Biochemist: How does a binder grip a site that mixes strand backbone, greasy side chains and scattered charges? The target is the gliding motility lipoprotein GldH from Crocinitomicaceae.

Target sequence: MKRKAKYFLLGCISMALIGCDNQLIYEENQKFDDNIWVYEDPKTFEFDIVDSLLPVKLFINLRNTTDYPYSNIYLFLHSSYPNGYNDIDTLEFFLADPKGTWLGDNSGTVVENRAMISKGVFPTTGTYKFTLEQAMRNDSLPELLDIGMRVELMVEE

Starting minibinder: SLEEAVYELFKEPGIHLFFKGDDKEAERVFFKFVREMKKTREENPGSGLTPEEFFEKALENFTDEDLEILLAILEERKERRRRRRRRR

This is the structural model for those sequences.
């Protein structure tokens, strides 16, 4: 009994901390060859939504090295909906503050970034396709490891 | 009516209930909308309601204040689309 009560308490705390990870609906990361993102290499993420009333958060993941030369990155996000609607958004993703301090999780020579781009419900069920392309003024962006998309269940308190 | 205005925007192609930021009232109204839509779907299984009847039932417990907040969320998305088209 006392041993189970101790594990129950630890389990409750751990489940509260892990509960955010149990909200994962979709996550995929795609690597850049030689850590270089060329403008001709858009990254496409495709997933199925089976419940149009499922509240979600949408994130972009990005990993850069500490040698990445800019404080930000511009992206075009192309969205293709099951009903045939298409849209393009321009996003600015800040990676460092004005003093050059990395905003993401810096672990040696790699910085891990996750930015929430929106929250809500997908309007219809079906297959959604999201395509990310770099929108900087350079043909190639160096020192980028991968970019990804993440969809999490949004939980009301 | 506010209910009709919400429905007319929600059915437009490319309008969707996505928002940014940490507006506490927007989140409250958003979750209320999700709950009422789920409840209406559960209480009316199959194809018993037209899309219009479904929305009328799902919104029946919204106050005018709730409907104005929901409408503002939808209108913000429509305004962003208009700005992008003008920049082509």

Structural biologist: All structures and binding outcomes here are computed predictions, with nothing measured experimentally. Initially, the binder's second helix lies against the target's Leu53, Pro55, Val121 and Met154, flanked by salt bridges, while its fourth helix reaches target Tyr85 and Asp89.

Biochemist: What happens on mutating the binder's histidine 16 to glycine?

Structural biologist: It scores above the start and becomes the incumbent. This loop histidine rests on target Pro123, which glycine only grazes. However, binder Ile15 gains target Tyr85, and binder Phe19 gains a backbone hydrogen bond to target Ser118. Glycine's flexibility may help the adjoining strand settle.

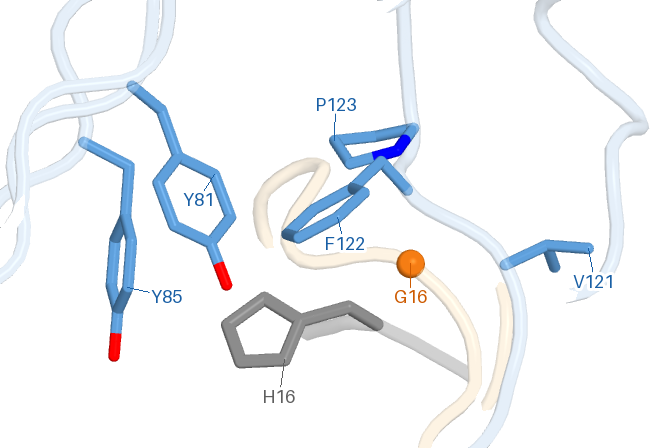
Histidine 16 to glycine near target Val121 and Pro123, with the old side chain gray, the new orange and target residues blue. Here and below, any dashes link polar atoms that lie close in one sampled model; the text counts only contacts that most of the models share.

Biochemist: And leucine 17 to valine, phenylalanine 18 to tyrosine and arginine 84 to aspartate?

Structural biologist: The calculation strongly disfavors that variant. In the binder's strand, position 17 loses its backbone hydrogen bond with target Val121, and position 18 its broad hydrophobic packing. On the fourth helix, aspartate replaces salt bridges to target Asp87 and Asp89 with likely repulsion. Any of these could hurt.

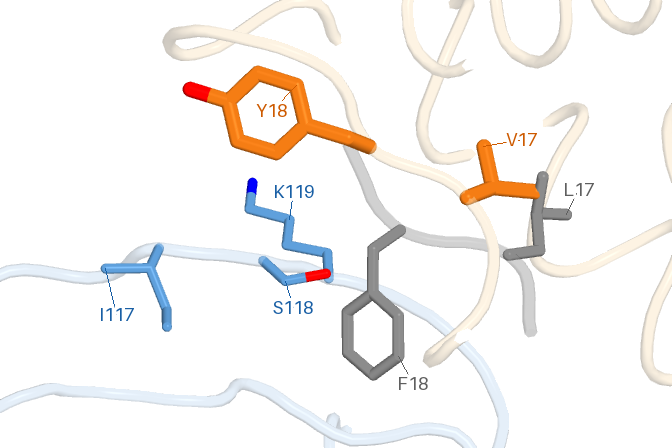
Phenylalanine 18 to tyrosine and leucine 17 to valine near target Ser118 and Lys119, with the old binder overlaid on the new pose.

Biochemist: What about isoleucine 15 to methionine?

Structural biologist: It scores about level, so the incumbent stays. Either hydrophobic side chain lets this loop lean on target Tyr85.

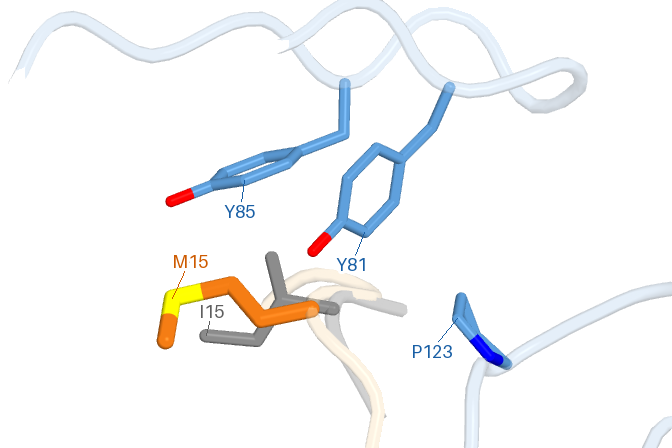
Isoleucine 15 to methionine near target Tyr81, Tyr85 and Pro123.

Biochemist: Phenylalanine 31 to histidine?

Structural biologist: That scores far below the incumbent. From the second helix, phenylalanine covers target Pro55, Met154, Val155 and Glu156; with histidine, the binder cannot be placed reliably. A smaller, polar ring probably suits this largely greasy patch poorly.

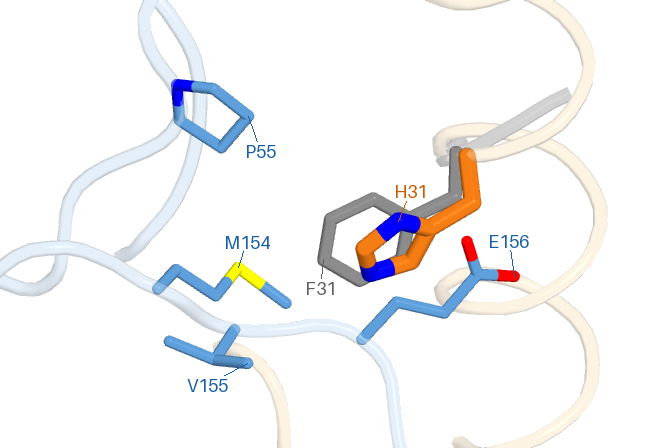
Phenylalanine 31 to histidine, overlaid on the earlier pose, near target Pro55 and Met154.

Biochemist: How does phenylalanine 18 to leucine fare?

Structural biologist: It is heavily disfavored. The ring lies against target Val56, Leu58 and the stretch from Lys119 to Phe122. Leucine makes a backbone hydrogen bond with target Lys119 but loses that packing, suggesting that size and shape matter beyond hydrophobicity.

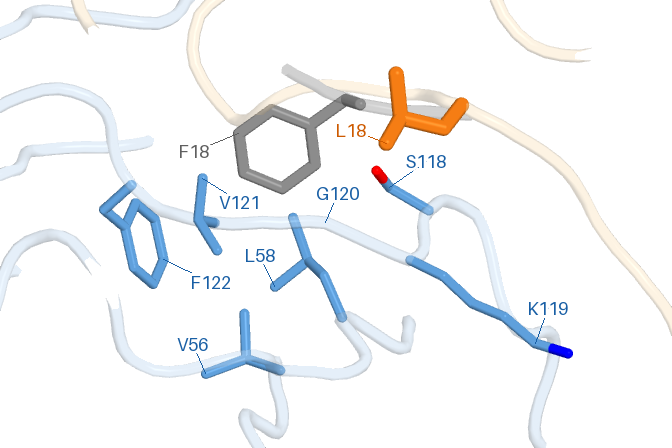
Phenylalanine 18 to leucine near target Val56, Leu58 and Phe122.

Biochemist: And phenylalanine 18 to glutamine with phenylalanine 30 to tyrosine?

Structural biologist: The pair scores far below the incumbent, with no dependable placement. Binder Phe30, on the second helix, ordinarily covers target Pro55, Gly120, Val121 and Met154. Both mutations bring polar groups to nonpolar surfaces, a plausible cost, though their shares are unknown.

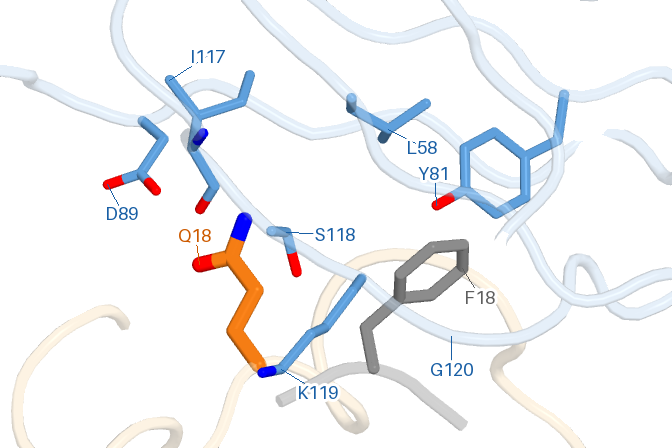
Phenylalanine 18 to glutamine, overlaid on the earlier pose, near target Leu58 and Gly120.

Biochemist: What of isoleucine 15 to methionine with arginine 84 to serine?

Structural biologist: This variant is favored, and both mutations carry forward. Methionine leaves target Tyr85, and serine gives up the salt bridges to target Asp87 and Asp89. Meanwhile, binder Arg77 and Arg81 gain hydrogen bonds to target Tyr81 and Tyr85, respectively. Since methionine alone changes little, serine or the combination probably helps, perhaps by letting the fourth helix resettle.

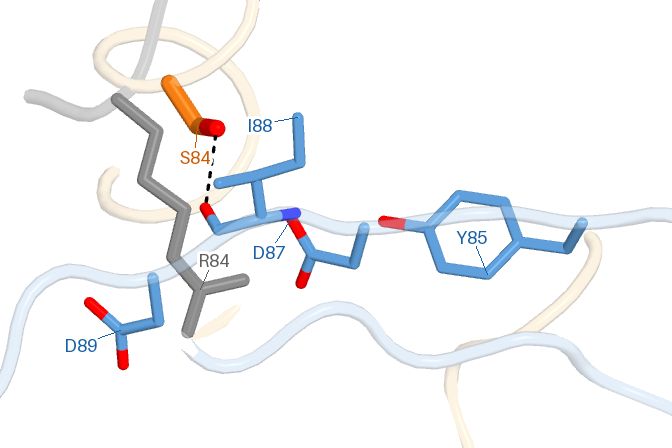
Arginine 84 to serine near target Asp87, Ile88 and Asp89.

Biochemist: Phenylalanine 18 to leucine with phenylalanine 19 to threonine?

Structural biologist: The calculation disfavors it sharply. The binder shifts, and leucine keeps target Lys119 but loses Gly120 through Phe122. Threonine lacks the backbone hydrogen bonds that binder Phe19 makes to target Ser118 and Lys119. Leucine is already costly alone, so threonine's contribution is unclear.

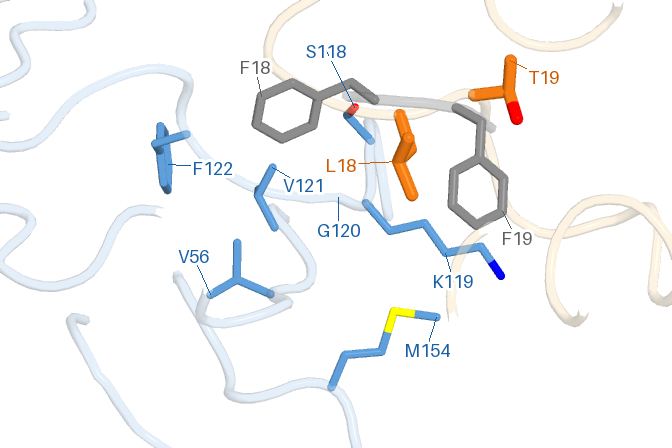
Phenylalanine 18 to leucine and phenylalanine 19 to threonine near target Ser118 through Phe122.

Biochemist: How about leucine 17 to glutamine with serine 84 to threonine?

Structural biologist: It scores far below the incumbent. Threonine gains contact with target Asp89 and Thr90, but target Val121 loses both its backbone bond to binder residue 17 and its packing with binder Phe18. A loosened strand may be responsible, though neither mutation is isolated.

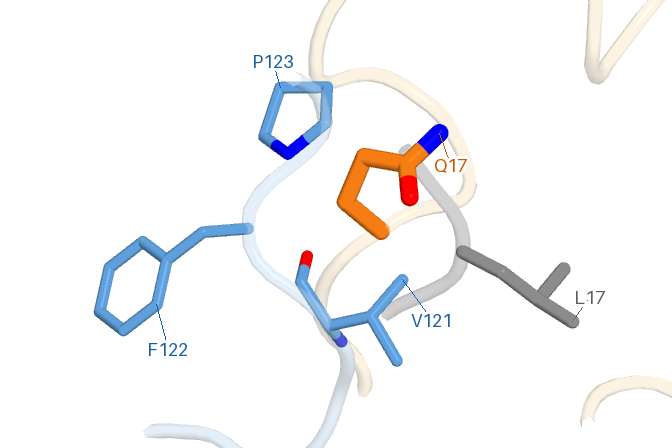
Leucine 17 to glutamine near target Val121, Phe122 and Pro123.

Biochemist: And phenylalanine 31 to alanine with methionine 37 to valine?

Structural biologist: That is strongly disfavored, and the docking becomes uncertain. Both mutations shorten second-helix side chains, presumably stripping cover from target Pro55 and Met154 in the first case and Leu53 in the second.

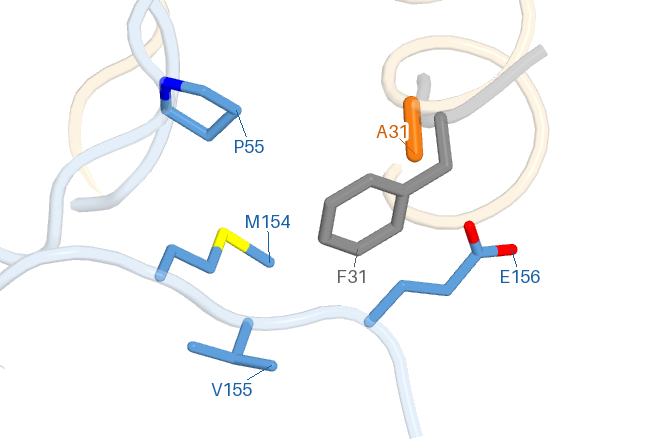
Phenylalanine 31 to alanine, overlaid on the earlier pose, near target Pro55 and Met154.

Biochemist: What about proline 13 to glutamine, lysine 20 to arginine and lysine 38 to arginine?

Structural biologist: Together they score above the incumbent and replace it. Where the loop lysine only brushes the target, Arg20 forms a salt bridge with target Asp89 and hydrogen-bonds to Ile117's backbone. Binder Arg38 keeps its packing on target Leu53, adding a bond to that backbone and a salt bridge to target Asp51. Binder residue 13 stays peripheral, though neighboring Gly14 gains a backbone bond to target Asn83. Arginine's ability to engage several acceptors may explain the gain, but the credit belongs to the set.

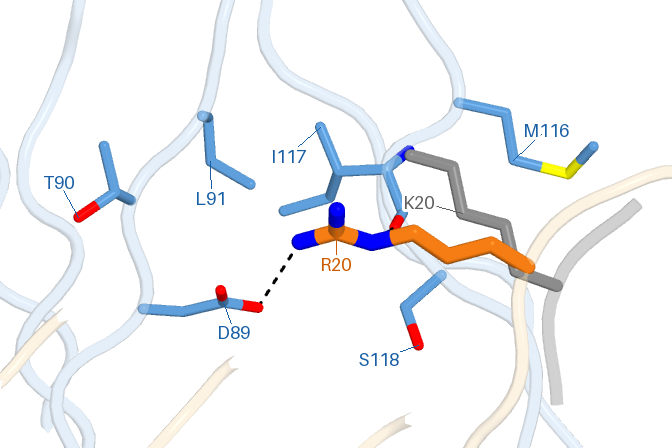
Lysine 20 to arginine near target Asp89 and Ile117.

Biochemist: Glycine 14 to serine, phenylalanine 19 to leucine and arginine 81 to tyrosine?

Structural biologist: The combination is disfavored by a wide margin. The binder moves, its loop loses the bond to target Asn83, and its strand loses those to target Ser118 and Lys119. Tyrosine trades a salt bridge with target Asp87 for contact with Tyr85. No single culprit can be assigned.

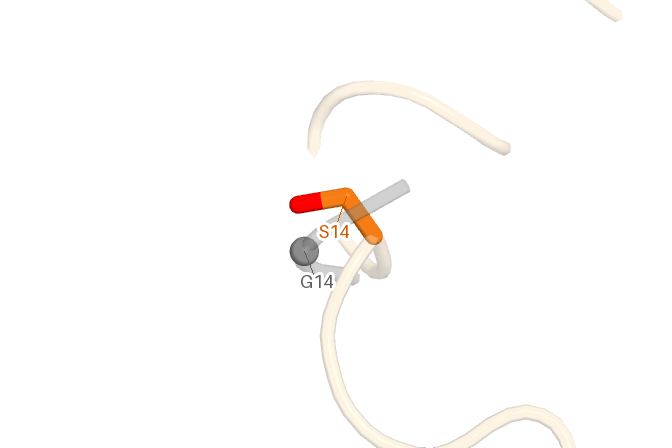
Glycine 14 to serine, with the old binder overlaid on the new pose.

Biochemist: What does arginine 41 to lysine do?

Structural biologist: It roughly ties with the incumbent, which stays. On the second helix, lysine keeps target Leu53 but drops the polar bonds to Asp51 and Ser52, while binder Arg87 gains target Tyr74. Those bonds appear dispensable or offset.

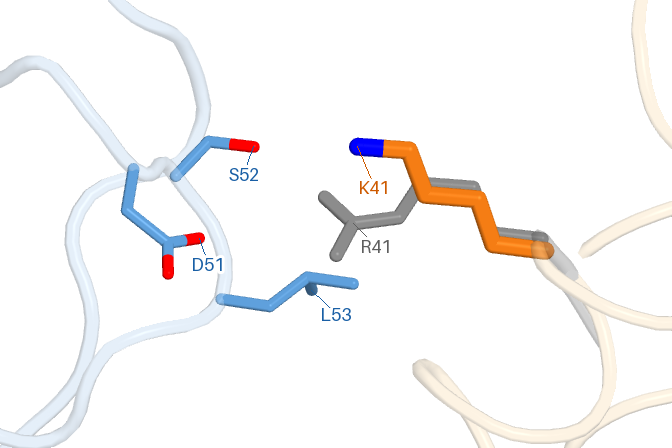
Arginine 41 to lysine near target Asp51, Ser52 and Leu53.

Biochemist: And phenylalanine 33 to tyrosine with proline 45 to lysine?

Structural biologist: The calculation is about indifferent, so neither is kept. Either ring on the second helix merely skims target Val121, and binder loop position 45 makes no lasting contact either way.

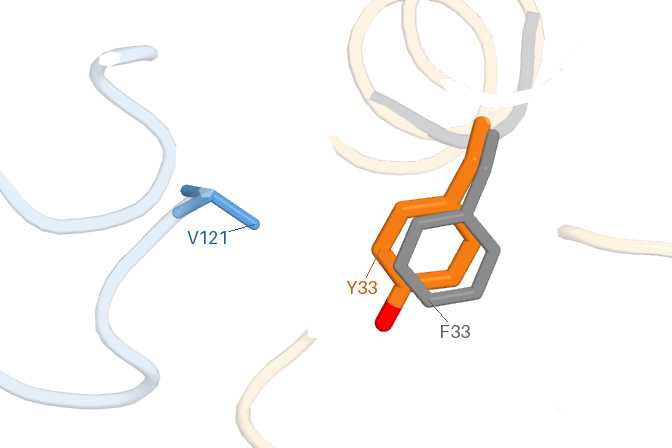
Phenylalanine 33 to tyrosine near target Val121.

Biochemist: Leucine 17 to tryptophan, glutamate 27 to arginine and arginine 38 to phenylalanine?

Structural biologist: This variant scores far below the incumbent and has no trustworthy pose. Tryptophan might crowd the strand pairing at target Val121, arginine could repel target Lys119 where glutamate attracts it, and phenylalanine cannot form a salt bridge to target Asp51. Their effects cannot be separated.

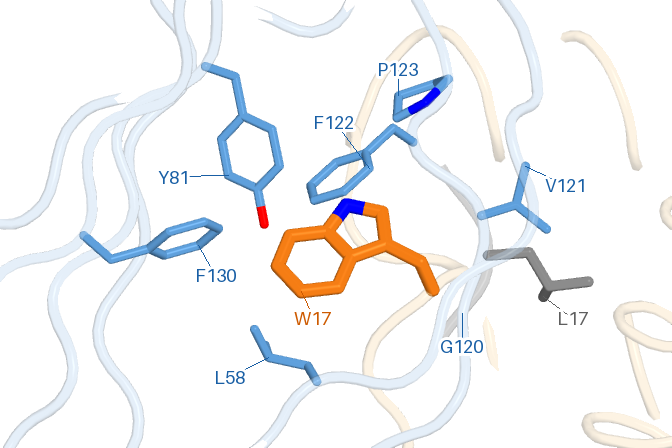
Leucine 17 to tryptophan near target Tyr81, Val121 and Phe122.

Biochemist: Which design comes out best overall?

Structural biologist: The one carrying Gln13, Met15, Gly16, Arg20, Arg38 and Ser84. It scores far above the start, with a confidently predicted interface.

Final sequence: SLEEAVYELFKEQGMGLFFRGDDKEAERVFFKFVREMRKTREENPGSGLTPEEFFEKALENFTDEDLEILLAILEERKERRRRSRRRR

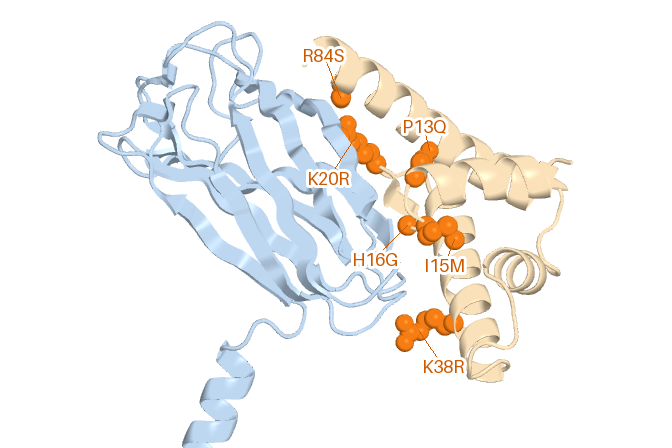
The final complex, with the target pale blue, the binder pale orange and side chains that differ from the start as orange spheres.

Biochemist: So what does this target want from a binder?

Structural biologist: The predictions favor a binder strand, Leu17 to Phe19, paired through its backbone with target Lys119 and Val121 and preceded by glycine. They favor large nonpolar rings: binder Phe18 against target Leu58 and Phe122, and binder Phe31 against target Pro55 and Met154. Binder Phe30 joins that patch, though its evidence is less direct.

Around this core, they favor variants with binder arginines 20 and 38 facing target Asp89 and Asp51, and a small serine at 84. Binder positions 15, 33, 41 and 45 tolerate the substitutions tried. Avoid shrinking the core rings or making them polar, and be wary of disturbing the strand pairing or placing like charges beside target Asp89 or Lys119.